# Fitting a nanobody to a mixed aromatic and acidic site

This site posed a familiar chemical problem: aromatic and aliphatic side chains, which favor burial, lay close to acids and amides, which are costly to strip of water. The target was a type III restriction-modification system methyltransferase from Pseudomonadota, possibly just one domain of it.

Target sequence: MNTDFDPQIDFLPKIDLNNEQLHQLLTTWRVFDGCRLTEKVETFDLAGYTAYCCRQHLYLLASGFTSESVKALIERLDHDKDFVPERIVLFGENIDSAMQKELAQAVKTYANKKGLNNLSVLARY

Starting nanobody: QVQLVESGGGLVQPGRSLRLSCAASGYPIRFLGMAWYRQAPGKQRELVASIRISGSTNYADSVKGRFTISRDNGKNTVYLQMNSLKPEDTAVYYCNVMGTDYWGQGTQVTVSS

Co-folded model of the target and the binder:
Amino acid sequence: MNTDFDPQIDFLPKIDLNNEQLHQLLTTWRVFDGCRLTEKVETFDLAGYTAYCCRQHLYLLASGFTSESVKALIERLDHDKDFVPERIVLFGENIDSAMQKELAQAVKTYANKKGLNNLSVLARY
Amino acid sequence: QVQLVESGGGLVQPGRSLRLSCAASGYPIRFLGMAWYRQAPGKQRELVASIRISGSTNYADSVKGRFTISRDNGKNTVYLQMNSLKPEDTAVYYCNVMGTDYWGQGTQVTVSS
């Protein structure tokens, strides 16, 4: 009988960001992406998951992003005229590859349905 | 805006070592994932090694055990230590900010008798 341990199971650690680390990461990435330090960073609740937005860049940094978060994101895009991100930037250490693929597919499907050519998903590590 | 400059390439005999450096300027790399790619003439650019924000590293199978990627965030620099070099390692080596189109100019590594 074969023992079914798979040593290739993805054990990449999620990075639990304390408030200081989250602030540093968000600041680093939003300034890298062209958001000025004086610009307001807006927060968005996605079914209990907090996302951050500046200069049409939506940042998904913390762990805990789920399929419910994906659904909430798509619903918000559809119903909130003032929620107009053009790029969704995620921290790949905290959002595993399966969830990244689910998000990318959902966003692509939504963008195609609505004729949006400028909405994309990008992972950073 | 980040600018990347590679250095440390050269002509070396098989079995020898080189250390490549990628000096970043214009922006701190502390919260940026970094990678080394290489491209031999007539071939596609391929990932050699990467180092994530967490410090986790990844290597192409062809270089695993021989090459080591590291970073010094205080010097804003990424390194590639290349040991036991083979003629197959001959290529232009490029530094890259992962997930972006920010690349260095490349540094030539030639491994030949």

Nothing was measured in a lab; both the structures and the effect of each mutant were computed. Numbering runs sequentially along each chain, without an antibody scheme. Every replacement was made in the nanobody, and each mutant was compared with the parent sequence, meaning the best design up to that point.

## CDR2 and the target's E93

The first mutant combined S54Y and G99Y. In CDR2, S54 had touched target I15 and hydrogen-bonded to target E93, while G99 in CDR3 had grazed target L122. With these replacements, predicted affinity slipped. No reliable pose emerged, so crowding by the added rings was only a guess.

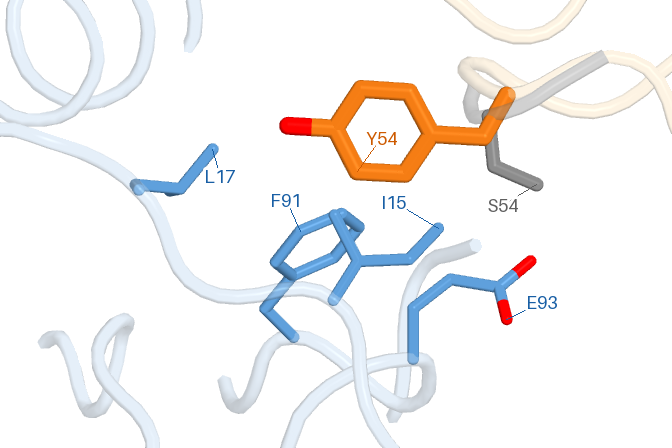
S54Y near target I15, L17, F91 and E93, with the old side chain gray, the new one orange and target residues blue. Here and below, any dashes link polar atoms that lie close in one sampled model; the text follows the consensus of the predictions, so the two can differ.

Next came R52F with S54N. R52 had formed a salt bridge with target E93 and rested against target Y125, while S54 supplied its hydrogen bond to the same acid. This mutant was predicted to bind far worse. Its placement was uncertain, but changing both side chains that served E93 may have left the acid poorly paired.

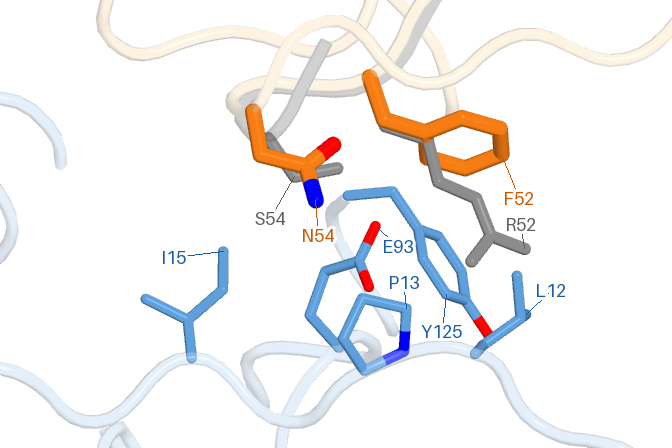
R52F and S54N, overlaid on the parent's pose, near target I15, E93 and Y125.

Y27G was paired with I53E. Y27 in CDR1 had covered target T28, V31 and F32 and hydrogen-bonded to that helix's backbone. I53 had nestled among target W29, F91 and Y125, pairing backbones with Y125. The modelled hold on the target was much weaker, with no dependable pose. A carboxylate among those rings would be expensive to bury, although the missing tyrosine could also have mattered.

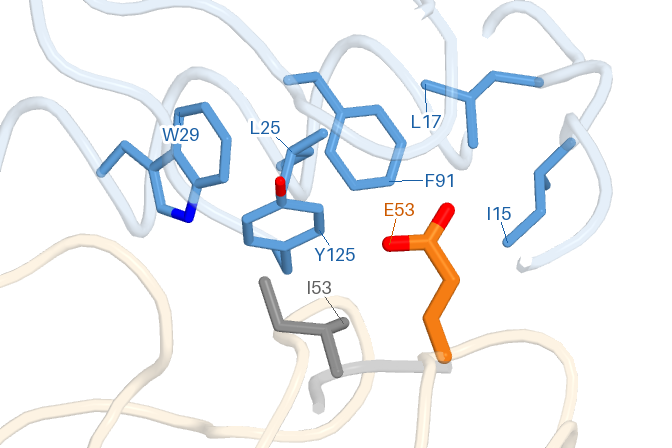
I53E near target L25, W29, F91 and Y125.

## CDR1 and the helical face

Another mutant carried F31R and Y102W. F31 had lain across target Q24, L25 and T28, with a backbone hydrogen bond to target W29, and Y102 had leaned on target F32. Here predicted affinity fell sharply. The complex could not be placed convincingly; a charge on the helix's nonpolar surface was one plausible cause.

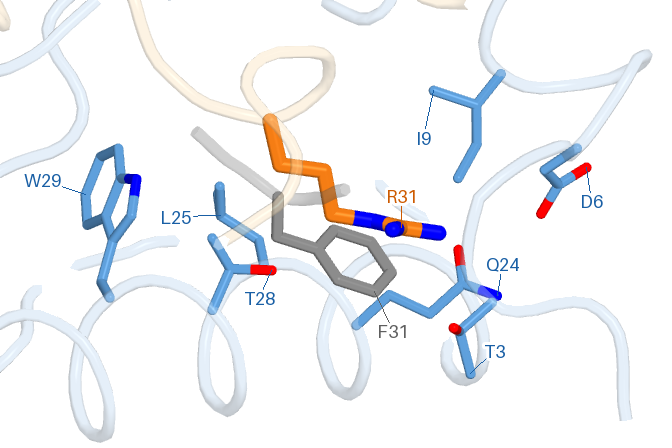
F31R near target Q24, L25, T28 and W29.

F31I, R52K, I53K and G99P were then introduced together. The old residues had touched, respectively, the target's helix, its E93 and Y125, its aromatic cluster and, faintly, its L122. The mutant was expected to bind much worse and had no trustworthy pose. Lysine at 53 again put charge into a greasy spot, but blame could not be apportioned.

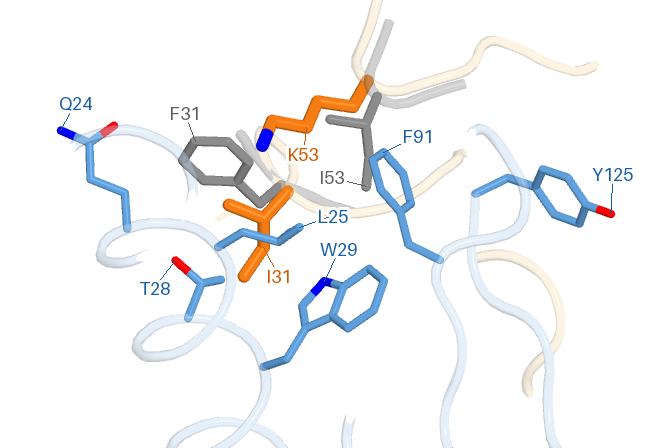
I53K and F31I, overlaid on the parent's pose, near target L25, T28, W29, F91 and Y125.

Y27G returned alongside G33R, G99N and Y102R. Y27 and Y102 had both met target F32, while G33 and G99 had only brushed target Y125 and L122, respectively. The computed hold was essentially unchanged. In a shifted pose, G27 and N99 made no lasting contacts, R33 lay against target Y125, and R102 still reached target F32. Binder L32 and V97 picked up target T28 and F32, perhaps compensating. Y27 was evidently dispensable in this setting, which cast more suspicion on I53E earlier. The parent sequence was kept.

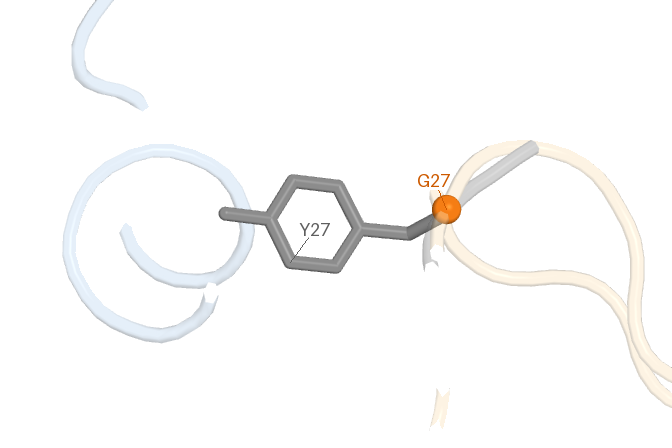
Y27G, with the old binder overlaid on the new pose and no target residue near enough to draw.

## Around the target's Y125

The next set was G33F, R52L, M98R and G99Q. R52 and M98 had packed against target Y125, with R52 also pairing with target E93, while the glycines had made only glancing contacts. Expected affinity dropped steeply. With no credible pose, the cause remained open, though leucine could not have replaced the salt bridge.

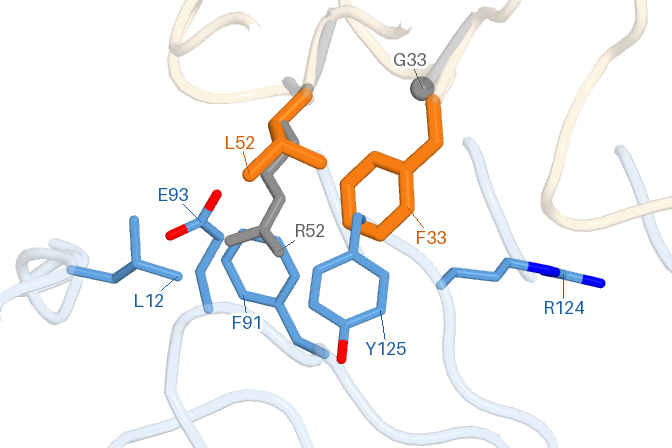
R52L and G33F, overlaid on the parent's pose, near target F91, E93, R124 and Y125.

F31H, G33K, R52Y and S54P made up another mutant. F31 had covered the target's helix, G33 had skimmed target Y125, and R52 and S54 had both engaged target E93. This combination was predicted to bind far worse and gave no settled arrangement. Disturbing the helical contact and the acid's partners at once may have been too much.

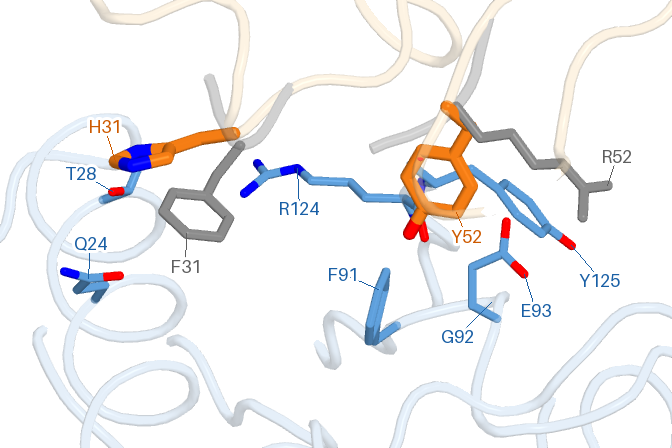
F31H and R52Y, overlaid on the parent's pose, near target Q24, T28, E93 and Y125.

Y27R and R52G altered the tyrosine on the target's helix and the arginine between target E93 and Y125. The predicted hold was much weaker, again without a reliable pose. Since Y27 had already proved expendable once, deleting the side chain at 52 seemed the likelier cause.

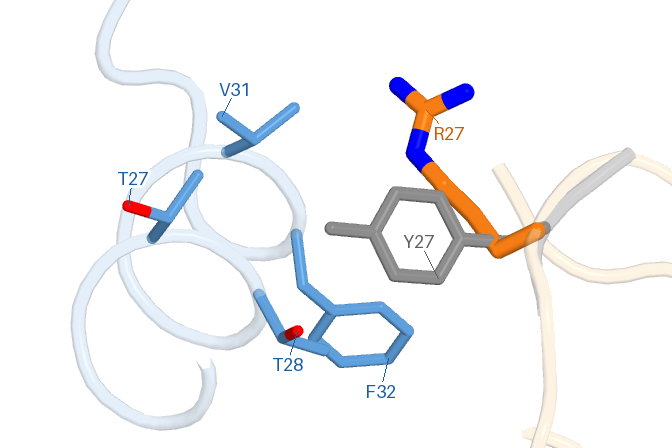
Y27R, overlaid on the parent's pose, near target T27, T28, V31 and F32.

## The loop at D16 and the neighboring helix

S54K was combined with G99D. The serine had touched target I15 and E93, and the glycine had scarcely reached target L122. With this pair, predicted affinity climbed. The pose shifted, and K54 stretched along target I15 and F91, formed a salt bridge with D16, and hydrogen-bonded to N94 and, through its own backbone, to E93. Binder F31 gained target L17 and Q21, and I53 added a backbone bond to target E93, while R52 lost its salt bridge. D99 only grazed target A123. Lysine's greasy stem and charged tip appeared to suit this mixed surface, though its effect was not isolated. This mutant became the parent sequence.

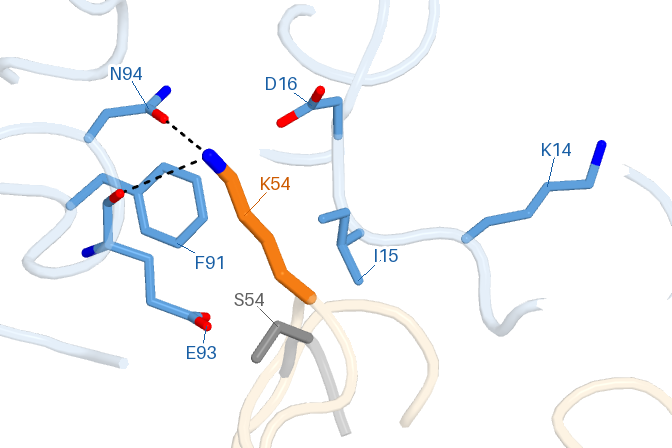
S54K near target I15, D16, F91, E93 and N94.

Y27I, L32F, G33R and Y102K followed. Both tyrosines had contacted target F32, binder L32 had lightly touched target T28, W29 and F32, and G33 had skimmed target Y125. This mutant was predicted to bind better. After another shift, the binder's new F32 packed against all three of those helix residues, I27 and K102 kept contact with target F32, and R33 met target Y125. Binder V2 and P28 also settled onto the helix. Fuller coverage of that face was a reasonable explanation, and all four replacements were carried forward.

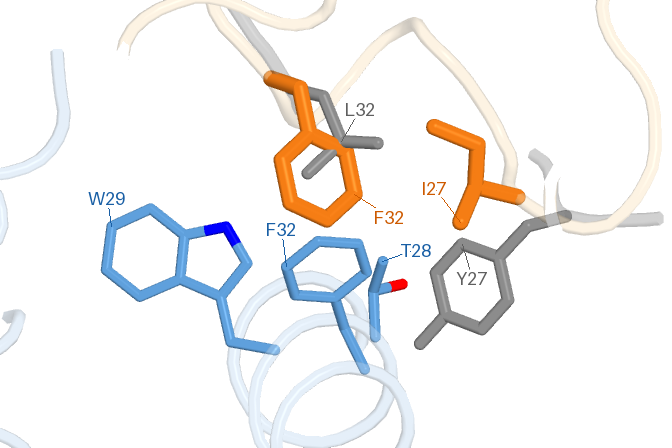
Y27I and L32F near target T28, W29 and F32, with the old binder overlaid on the new pose.

F31Y was then tried with I53A. F31 had spanned target L17, Q24, L25 and T28, and I53 had filled the space among target L17, L25, W29, F91 and Y125. The modelled hold was far weaker. Y31 hydrogen-bonded to target Q24, and A53 retained the backbone pairing with target Y125 but lost the aromatic packing. The pose moved, and K54 lost target D16. Alanine was probably too small to seat CDR2 as before, although the tyrosine may have contributed.

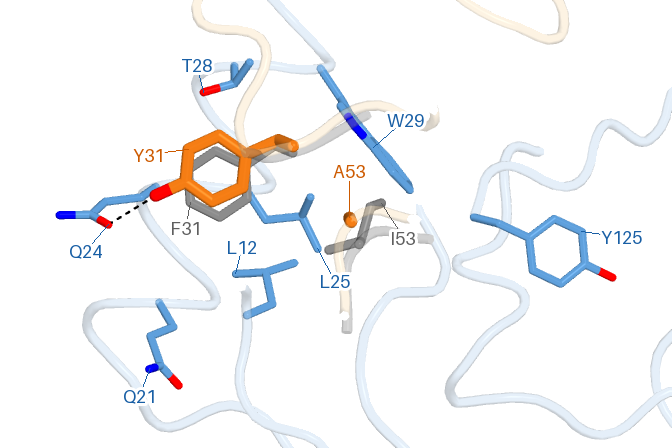
F31Y and I53A near target L12, Q24, L25, W29 and Y125.

F31N, R52K, I53K and K54N changed the ring on the target's helix, the arginine against target E93 and Y125, the isoleucine in the aromatic cluster and the lysine paired with target D16. Predicted affinity fell a long way, and no dependable pose remained. Losing hydrophobic packing and a salt bridge together could account for that.

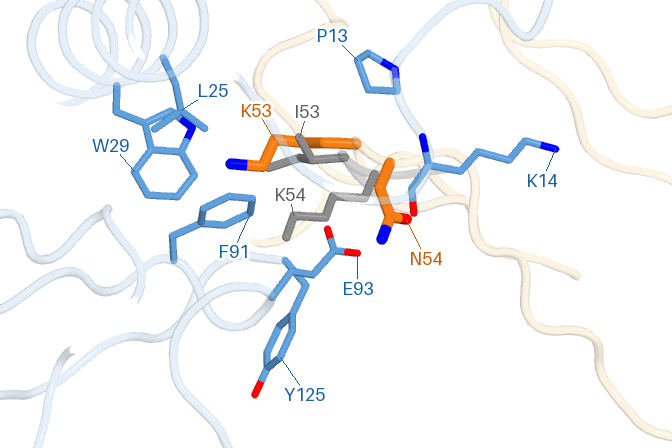
K54N and I53K, overlaid on the parent's pose, near target K14, W29, F91, E93 and Y125.

## The target's C-terminal end and the acids nearby

R33G and R52K replaced two arginines that had rested on target Y125, with R52 also touching target E93. The mutant was expected to bind better. K52 kept both contacts, while G33 barely reached Y125. Binder D99 now packed on target A123 and hydrogen-bonded to the backbone of Y125, although I53 lost target L17. Removing bulk may have let CDR3 approach the end of the target chain. This became the parent sequence, and it showed that R52K could be accommodated despite its earlier company.

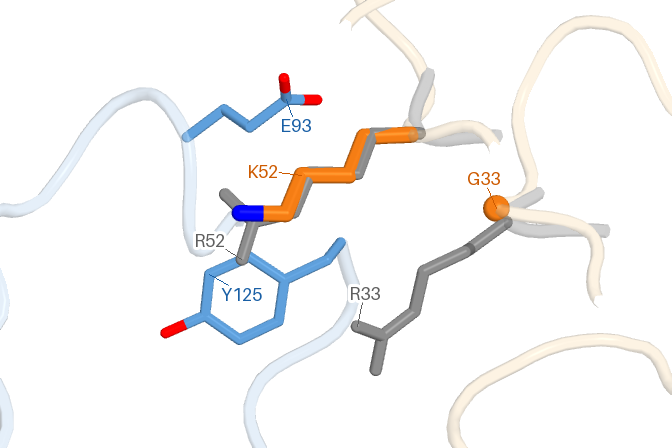
R52K and R33G near target E93 and Y125.

F31Y was next paired with G33A, changing the ring across target L17 and the helix, and the glycine beside target Y125. The computed hold was weaker. Y31 kept its packing and hydrogen-bonded to target Q24, and A33 pressed on target Y125, but D99 lost its contacts with target A123, R124 and Y125. Even a methyl group at 33 may have obstructed CDR3, though the new hydroxyl at 31 could not be cleared.

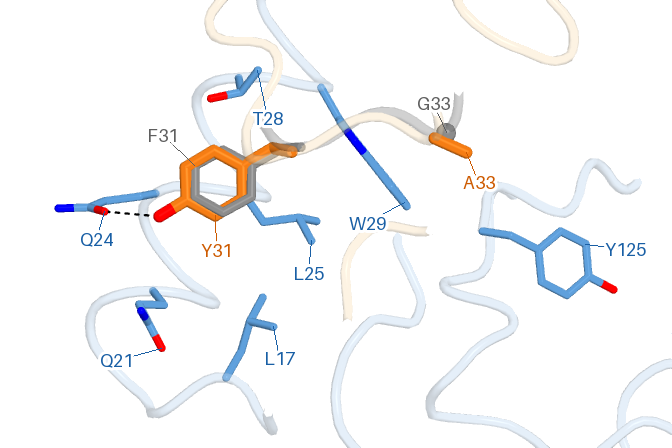
F31Y and G33A near target L17, Q24, T28 and Y125.

G33S and T100D altered that same glycine and a threonine lying against target F32. With these, expected affinity dropped sharply. S33 hydrogen-bonded to the backbone of target Y125, while D99 lost its own bond there and F31 lost target L17. D100 still touched target F32. Competition near Y125 and a carboxylate against an aromatic ring were both plausible costs.

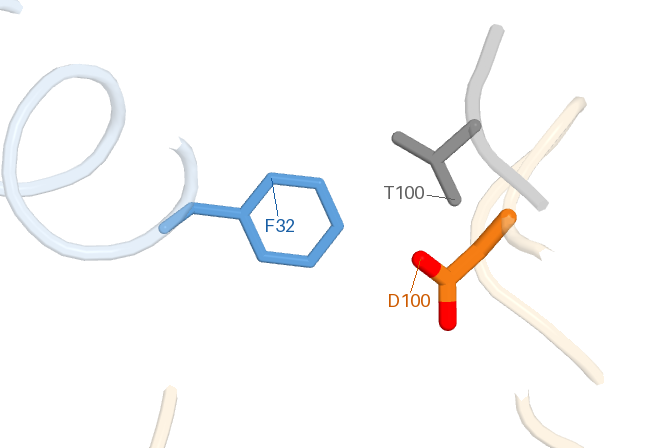
T100D beside target F32.

R30K was combined with K54P. R30 had only brushed target Q21 and Q24, whereas K54 had engaged target I15, D16, L17, F91, E93 and N94. This mutant was predicted to bind worse. K30 made no consistent contact and P54 touched only target E93. K52 gained a salt bridge to that acid, but I53 lost its backbone bond to it. Proline, lacking both reach and a backbone NH, was the likelier culprit.

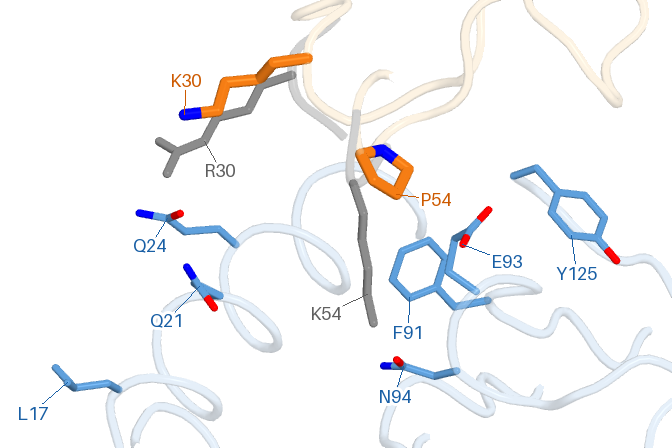
K54P and R30K near target L17, Q21, Q24, E93 and N94.

K52S and K54S shortened the lysine against target E93 and Y125 and the one reaching target D16. The predicted hold was weaker. Both serines hydrogen-bonded to target E93, and the binder picked up target F11, L12 and K14, but the D16 salt bridge disappeared. Short polar groups apparently did not make up for the lysines' reach and charge.

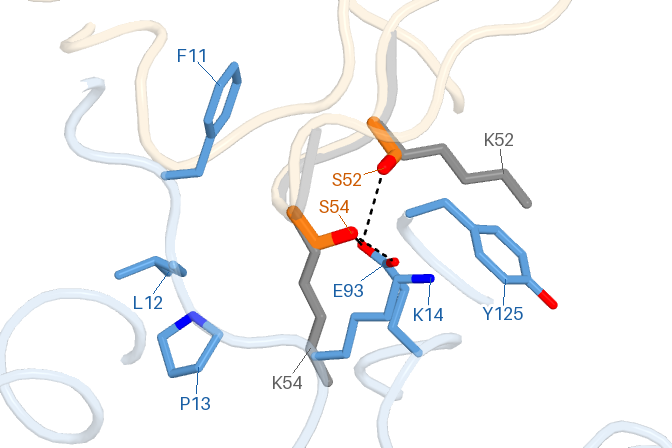
K54S and K52S near target L12, K14, E93 and Y125, with the old binder overlaid on the new pose.

## What the site asked for

The best design was the mutant that introduced R33G and R52K. Relative to the start it carried Y27I, L32F, R52K, S54K, G99D and Y102K, with glycine restored at 33. It had a confidently modelled interface and was predicted to bind far better than the starting nanobody.

Final sequence: QVQLVESGGGLVQPGRSLRLSCAASGIPIRFFGMAWYRQAPGKQRELVASIKIKGSTNYADSVKGRFTISRDNGKNTVYLQMNSLKPEDTAVYYCNVMDTDKWGQGTQVTVSS

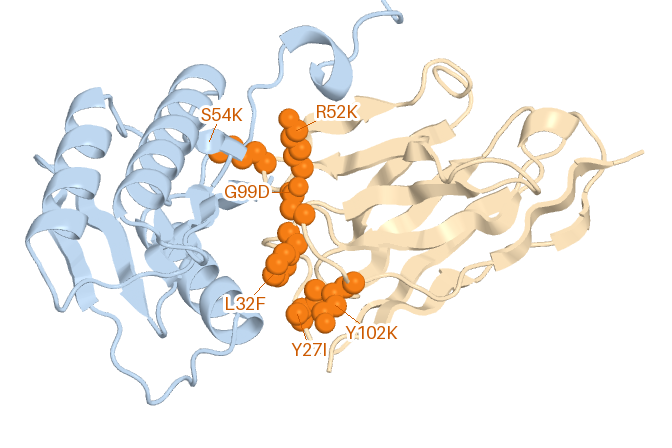
The whole final complex, with the target pale blue, the binder pale orange and side chains that differ from the start as orange spheres.

Because replacements always came in groups, these preferences are inferences. The predictions favored hydrophobic coverage of the target's helix by phenylalanines at binder positions 31 and 32, plus isoleucine at 53 against target F91 and Y125, with its backbone bonded to target E93 and Y125. They favored long, positive side chains at 52 and 54, especially a lysine at 54 reaching target D16 and N94. Glycine at 33 went with D99 reaching the target's terminal backbone, while positions 27 and 102 tolerated varied side chains.

The predictions argued against charged or very small residues at 53, polar substitutes at 31, uncharged residues at 52, shortening the lysine at 54, and an acid at 100 against target F32.